# Fitting a nanobody to a halobacterial monooxygenase

This site posed a problem of mixed chemistry. Aromatic and aliphatic side chains on the target's helices and strands lay close to polar groups, acids and bases. A binder had to cover the greasy parts while leaving the polar ones a partner or access to water.

The target was an antibiotic biosynthesis monooxygenase from Halobacteria, possibly one domain of it, and the binder was a 116-residue nanobody (VHH). All structures and outcomes here were computed rather than measured, so the effects on binding are predictions that no experiment has tested.

Target sequence: MIIVSNHVRIPESHAETFVQRLKTSHGIEDQPGFVELRVLRPIDADGYITMTTWESQEDYEAWKEGAAFERAHADRSAEETFAAPNEVEIHEVVVERSSD

Starting nanobody: EVQLVESGGGLVQAGGSLGLSCSASGLPFLLLQMGWYRQAPGKQREFVARITIDGSTNYADTVKGRFTISRDNAKNTVYLQMNSLKPEDTAVYYCSSYDVLGLDYWGQGTLVTVSS

Structure prediction before any mutation:
């Protein structure tokens, strides 16, 4: 099980649109291995986090690759050297405990 | 579905100027980070400029001071104003976007040729 965290700076003027857009996420809930989406508003932090949880990294990469294939354009085999800097972090869940 | 369509490419003399635009559809544009990349023949695609959701800009060192990225959220359009063009700026220019979930989207590209 992995957590993918995308760090996003959202201006206050865009915050409601951002939150409402993610309340109506379409299609991701149907992806193999998708577990949950959480959107974190900063209280004492620098910006929002969009957080997706997946059963495996393979399921996450398949979702990304499927979305990229639908968006497919010219050859991207060399793009690894120019990948845009992003605020995405990927962590494996090694301990999970919850209240009943 | 996000779709990005570039326009404004063409032939220009060295020292000249050219403006590119990119229209976006399919997602709320105000929630997209927008950018420009370029690929010269036989070379890897390289970063040119980026404008974030909050309006912050970043440029590759090779274009800093000559190129300006801007966005018009009302028109769902990002622009690249290119001044003081050099033959080395000859490339296919790609519009890019990056959504709030970390997915990237790419246009088909527009050719810019700078003649000496």
């Amino acid at each position: 099980m992995i957590i993918v965290s995308n760090h996003v700076r959202i201006p206050e003027s865009h915050a409601e649109t951002f939150v409402q857009r993610l309340k109506t996420s379409h299609g991701i809930e149907d992806q193999p291995g998708f577990v949950e989406l959480r959107v974190l508003r900063p209280i004492d932090a620098d910006g929002y986090i969009t957080m997706t949880t997946w059963e495996s990294q393979e399921d996450y990469e398949a979702w990304k690759e499927g979305a990229a294939f639908e968006r497919a354009h010219a050859d991207r085999s060399a793009e690894e050297t120019f990948a845009a800097p992003n605020e995405v972090e990927i962590h494996e869940v090694v301990v999970e405990r919850s209240s009943d | 579905e996000v779709q990005l369509v570039e326009s404004g490419g063409g032939l220009v003399q060295a020292g000249g100027s050219l403006g590119l635009s990119c229209s976006a559809s399919g997602l709320p544009f105000l929630l997209l980070q927008m950018g420009w990349y370029r690929q010269a023949p036989g070379k890897q695609r390289e970063f040119v400029a980026r404008i974030t959701i909050d309006g912050s800009t970043n440029y590759a060192d090779t274009v800093k001071g000559r190129f300006t990225i801007s966005r018009d959220n009302a028109k769902n359009t990002v622009y690249l104003q290119m001044n003081s063009l050099k033959p080395e700026d000859t490339a296919v220019y790609y519009c890019s976007s990056y959504d709030v979930l970390g997915l990237d989207y790419w246009g088909q590209g527009t050719l810019v040729t700078v003649s000496s």

Numbering runs sequentially along each chain and follows no antibody scheme. Every mutation was in the nanobody, and each design was built on and compared with the best one so far, called the reference.

## CDR2 and the CDR3 loop

I53L, in CDR2, ranked worse than the starting design. The original isoleucine had rested against target I10, whereas the leucine variant could not be docked with confidence. The two side chains are isomers of similar hydrophobicity, so the position may have depended on shape, perhaps isoleucine's branch close to the backbone. I53 was kept.

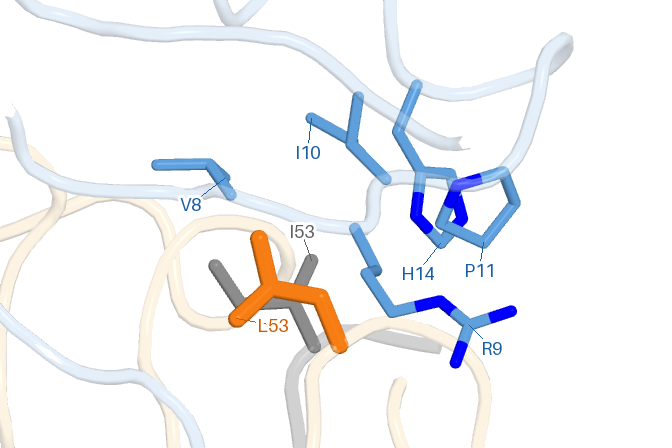
I53L near target V8, R9, I10, P11 and H14, with the old side chain in gray, the new one in orange and target residues in blue. Each close-up shows one of several predicted models, with close polar atoms joined by dashes; the text counts only contacts that most of the models share.

L103D+D104P, in CDR3, was predicted to be strongly deleterious. L103 had lain against target W63, K64 and A67, while D104 had formed salt bridges with target R71 and R76 and a backbone hydrogen bond to R71. No reliable complex emerged for the variant. Aspartate is a poor cover for a tryptophan, and proline restricts the backbone and lacks an amide hydrogen, so either mutation could have been responsible. Both were dropped.

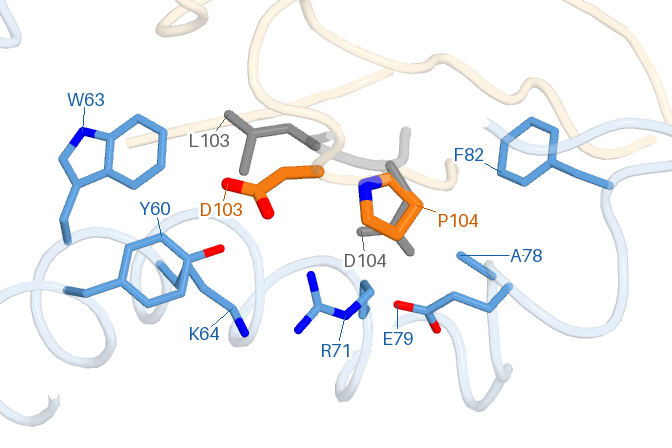
L103D+D104P with target W63, K64, R71 and nearby residues.

V100I+L101Y was computed to be unfavorable. In the reference, V100 touched target V8, F18 and L22, and its backbone hydrogen-bonded to target N6 and T50. Next door, L101 sat against target L22, T50 and W63. The enlarged pair had no trustworthy placement. Crowding in this hydrophobic pocket was a reasonable guess, though the design could not separate the two mutations, and neither was retained.

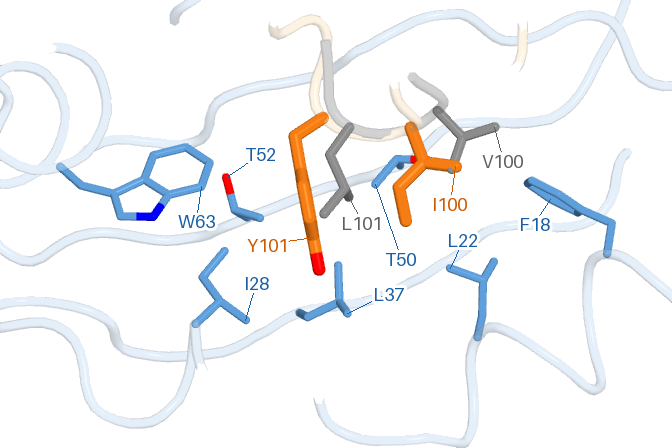
V100I+L101Y among target F18, L22, L37, T50 and W63.

Y98R+D104R was predicted to improve binding. Y98 had simply leaned on target N86, but R98 hydrogen-bonded to target N6 and formed a salt bridge with target E87. At position 104, aspartate's links to target R71 and R76 gave way to a salt bridge from the new arginine to E87. Long, positive side chains apparently suited this acidic spot well enough to offset the lost pairings. The credit belonged to the two mutations together, and this design became the reference.

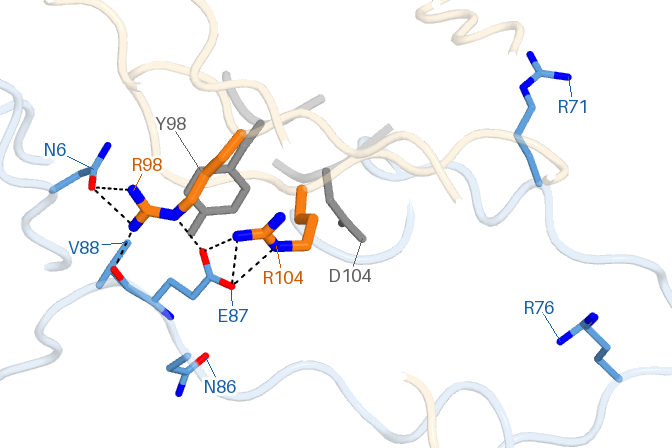
Y98R+D104R with target N6, R71, R76, N86 and E87.

## Across the three CDRs

P28Y, in CDR1, ranked far worse and was discarded. The proline had packed against R21 on a target helix, and with tyrosine the binding mode became uncertain. Tyrosine can stack well on arginine, but the swap also removed a ring that constrains the backbone and may have held CDR1 in shape.

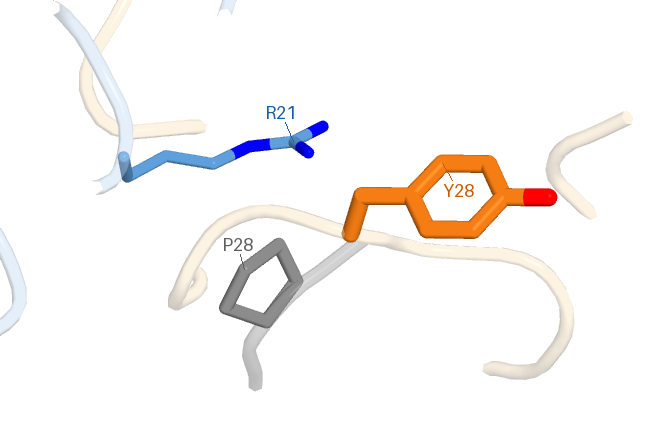
P28Y beside target R21, with the variant laid onto the earlier design's pose.

The CDR3 mutation D99Y was predicted to impair binding severely. D99 had only grazed target N6, yet the tyrosine variant yielded no dependable complex. So light a contact did not explain the size of the effect. The aspartate may have supported the loop's conformation, or there may have been no room for a ring. D99 stayed.

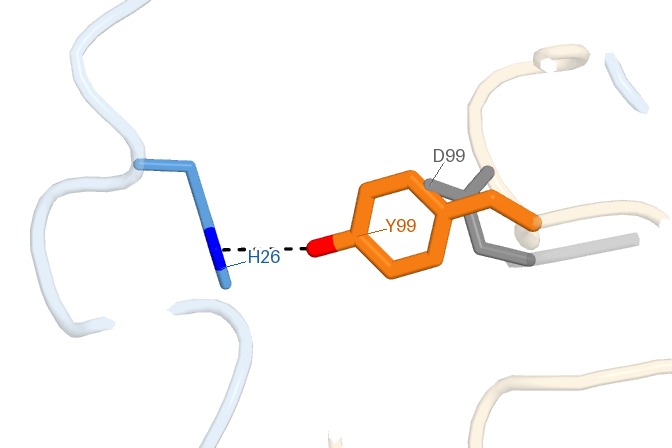
D99Y shown with target H26.

P28T was computed to be strongly unfavorable. Proline's contact with target R21 again gave way to a model too uncertain to interpret. Because small, polar threonine fared much like large, aromatic tyrosine, bulk alone was an unlikely explanation. Both results pointed toward the loss of proline itself, and the reference kept P28.

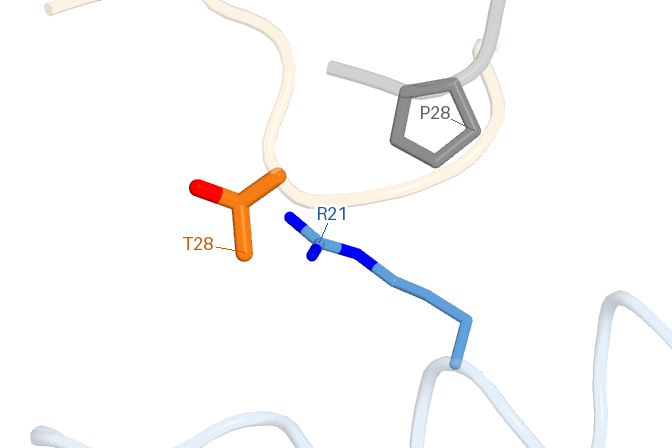
P28T beside target R21, with the variant superimposed on the earlier design's pose.

With D54Y in CDR2, the nanobody was predicted to bind far more weakly. D54 had rested against target R9 and P11, and its replacement left no credible docking arrangement. A short acid is a natural neighbor for arginine, so the loss of charge, the added bulk or both may have mattered. The mutation was not carried forward.

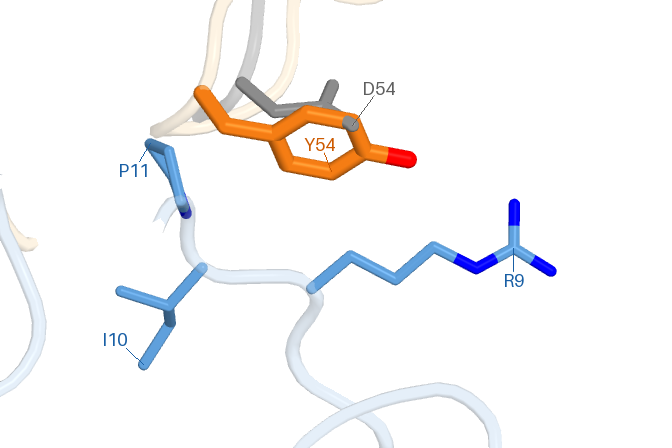
D54Y next to target R9, I10 and P11.

I53Y+L101F ranked much worse, leaving the reference unchanged. I53 had covered target I10, and L101 had fitted against target L22, T50 and W63. With aromatic rings at both positions, the nanobody could not be placed reliably. Each position had now been altered in two poorer designs, which suggested a preference for the original aliphatic shapes. L101 was never changed alone, however, so the case for it was weaker.

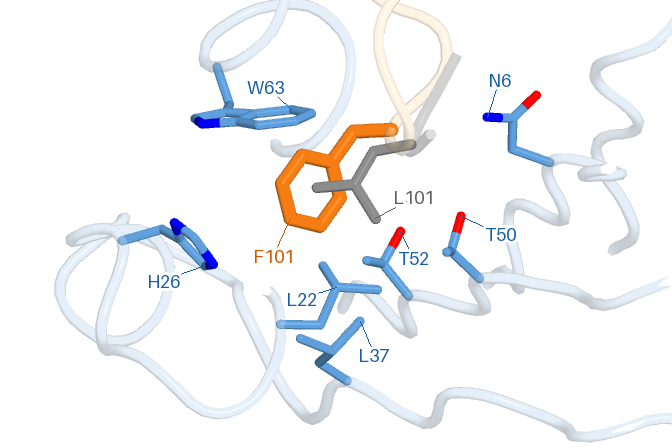
L101F, from I53Y+L101F, among target N6, L22, H26, L37, T50 and W63.

## The glycines of CDR1 and CDR3

G26D+G102V was predicted to be deleterious. In CDR1, G26 had brushed target R21, and the aspartate found no lasting partner. In CDR3, valine turned glycine's faint contact with target N6 and V88 into real packing. However, the nanobody shifted, and its L101 lost contact with target W63. The new packing may have come at the expense of the old, although G26D could also have contributed. Neither mutation was kept.

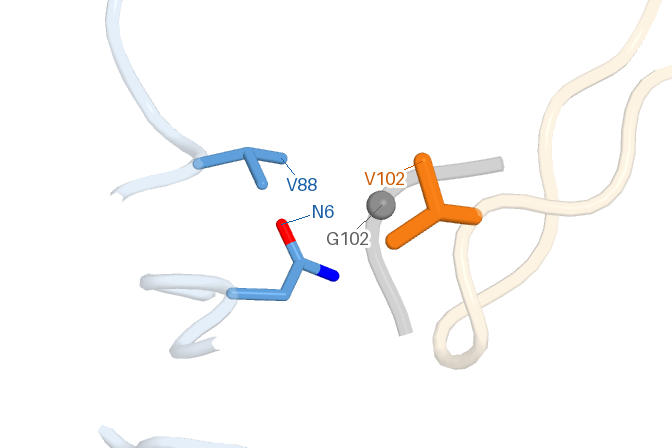
G102V, from G26D+G102V, with target N6 and V88.

G102L on its own also ranked worse. Like valine, leucine packed against target N6 and V88 where glycine had hardly reached. The pose moved again, and binder L101 left target W63 and met target H26. Seeing that loss with two different side chains suggested that glycine's small size or backbone freedom let CDR3 seat properly. An apparent gap was not necessarily worth filling, and G102 remained.

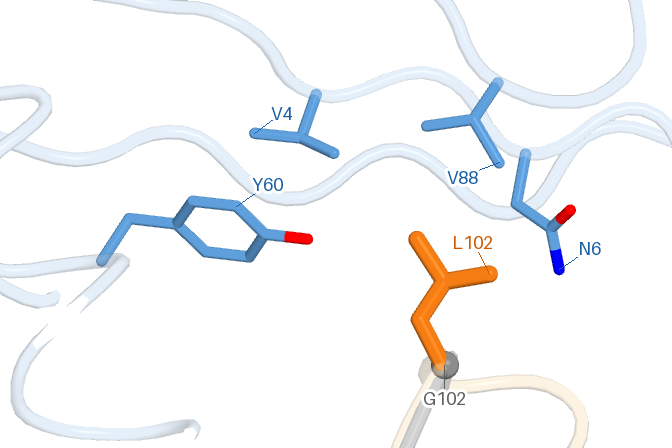
G102L with target V4, N6, Y60 and V88, the old binder being laid onto the new pose.

## Facing the target's P85 and N86 loop

Q33E, in CDR1, was computed to be favorable and joined the two arginines in the reference. Neither the glutamine nor the glutamate held a steady contact with the target in this comparison, so direct contacts did not explain the gain. The swap added a negative charge with little change in shape, and might have acted through neighboring nanobody residues.

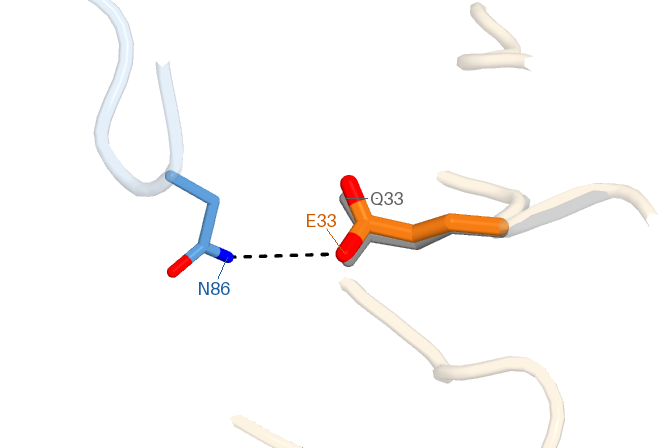
Q33E shown with target N86.

R50Y, in CDR2, was predicted to be beneficial. The arginine had made only glancing contact with target P85, whereas tyrosine packed against both P85 and N86. The nanobody's framework residue F47 also came to rest on P85. Aromatic faces pair well with proline rings, which probably made tyrosine the better match for this loop. The reference now carried Q33E+R50Y+Y98R+D104R.

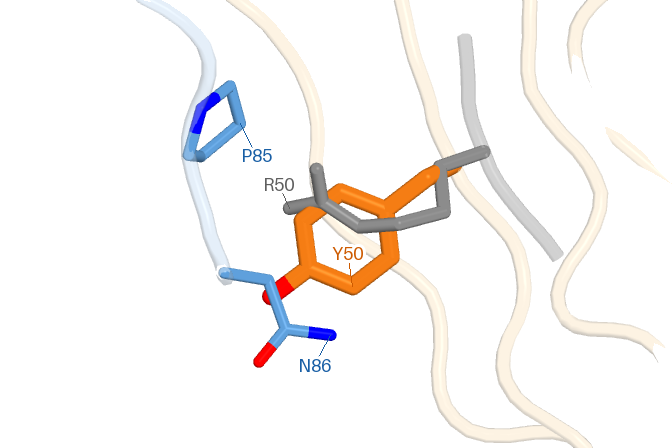
R50Y against target P85 and N86.

## CDR3 and the neighboring surface

Y105Q, in CDR3, was predicted to be neutral. Glutamine lay against target R71 as tyrosine had, although the backbone hydrogen bond from binder D99 to target N6 disappeared. That contact with R71 apparently did not require an aromatic ring. With nothing gained, the reference kept Y105.

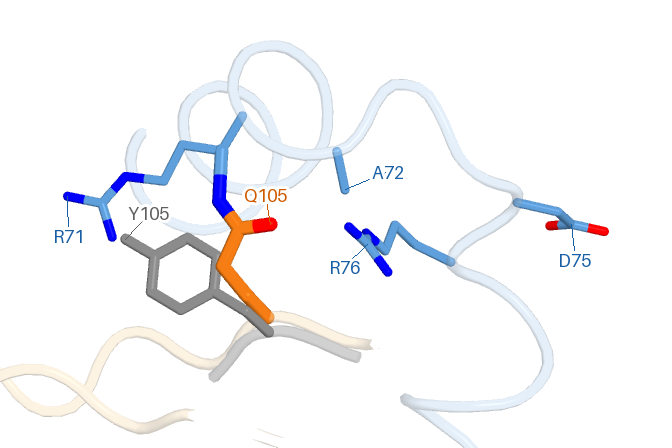
Y105Q near target R71, A72, D75 and R76.

The V100L design was predicted to bind more weakly. Leucine preserved valine's backbone hydrogen bonds to target N6 and T50 and its packing against target F18 and L22, so the contacts offered no clear cause. Together with the earlier design containing V100I, the result hinted that the pocket suited valine better than a side chain one carbon larger. V100 was retained.

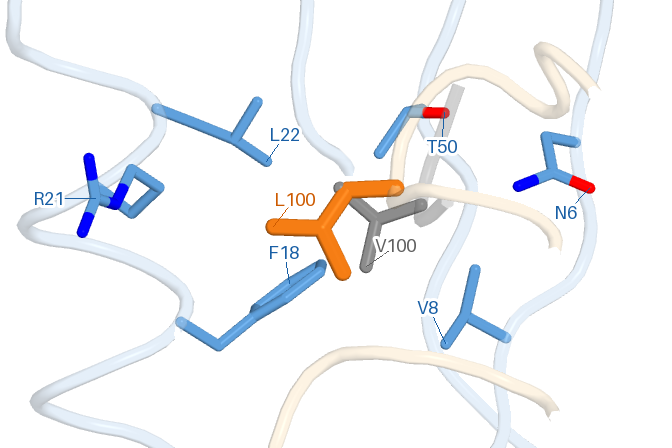
V100L among target N6, V8, F18, R21, L22 and T50.

Y50R+L103F was computed to be highly unfavorable and was set aside. Back at position 50, arginine had no stable target contact in place of tyrosine's packing on P85 and N86. F103 still touched target K64 but lost leucine's contact with W63. Elsewhere, binder E33 lost a hydrogen bond to target N86 that was present in the reference, and binder Y37 and F47 came away from target A84 and P85, respectively.

Binder R98 gained packing and a hydrogen bond to the backbone at target E87, evidently too little to compensate. Undoing R50Y probably accounted for part of the decline, given its earlier effect alone, but the share due to L103F was unknown.

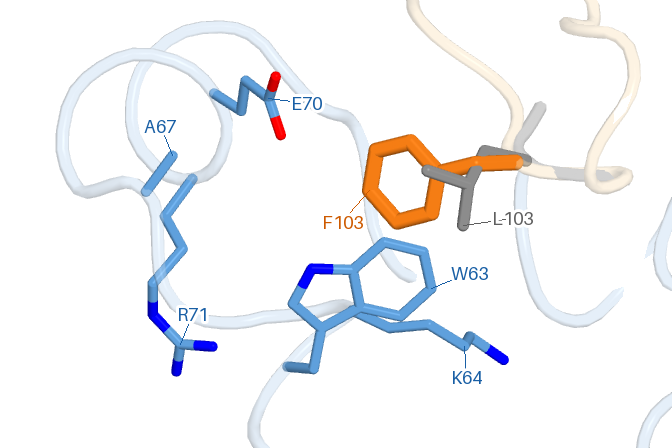
L103F, from Y50R+L103F, with target W63, K64, A67, E70 and R71.

R104M ranked worse, so the arginine stayed. R104 had formed a salt bridge with target E87, while methionine, long but uncharged, made no persistent contact. Binder Y37 also lost its packing on target A84, and D99 its backbone hydrogen bond to target N6. This single mutation supported the inference that positive charge, more than length, made R104 useful.

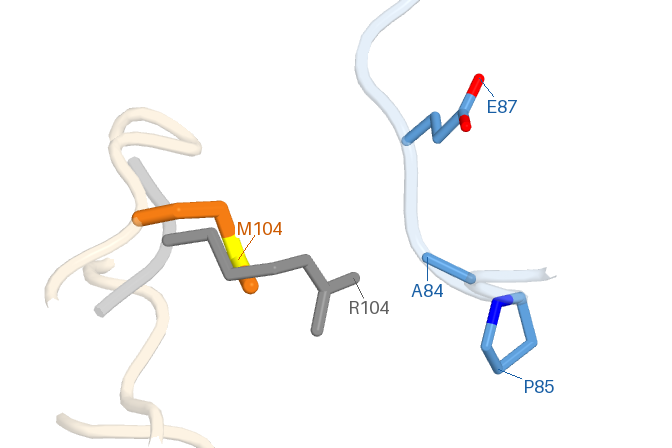
R104M near target A84, P85 and E87.

## What the target wanted from a binder

The best design overall was Q33E+R50Y+Y98R+D104R. It ranked far better than the starting nanobody, and its predicted interface was moderately confident.

Final nanobody: EVQLVESGGGLVQAGGSLGLSCSASGLPFLLLEMGWYRQAPGKQREFVAYITIDGSTNYADTVKGRFTISRDNAKNTVYLQMNSLKPEDTAVYYCSSRDVLGLRYWGQGTLVTVSS

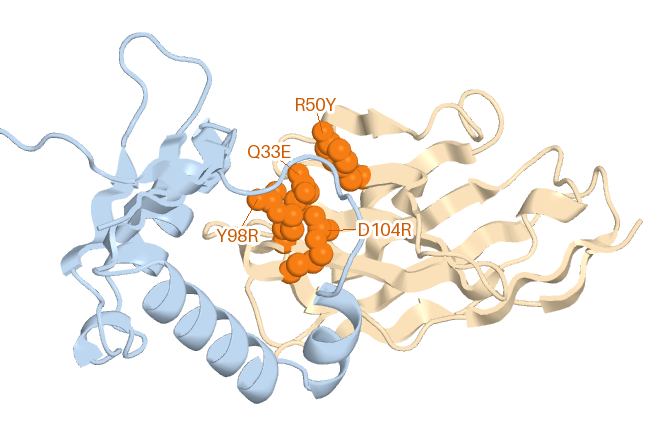
The whole final complex, with the target in pale blue, the binder in pale orange and the side chains that differ from the start as orange spheres.

The predictions favored a compact aliphatic CDR3 tip. Binder V100, L101 and L103 covered target F18, L22, T50, W63 and K64, with backbone hydrogen bonds to N6 and T50 and a glycine at position 102. Beside it, they favored arginines at binder positions 98 and 104, the first hydrogen-bonding to target N6 and the backbone of N86, the second pairing with E87. The target's P85 and N86 loop was best served by an aromatic Y50, supported by F47, with E33 hydrogen-bonding to N86.

Around the rim, the models favored keeping binder P28 against target R21, I53 against I10, and the acidic D54, which formed a salt bridge with R9 in the final complex. Binder L30 and L31 covered the target helix from H14 to R21 but were never varied, while position 105 accepted either tyrosine or glutamine. The predictions argued against enlarging residues 99 to 103, replacing P28, I53 or D54 with the side chains tried, and removing the positive charge that faced E87.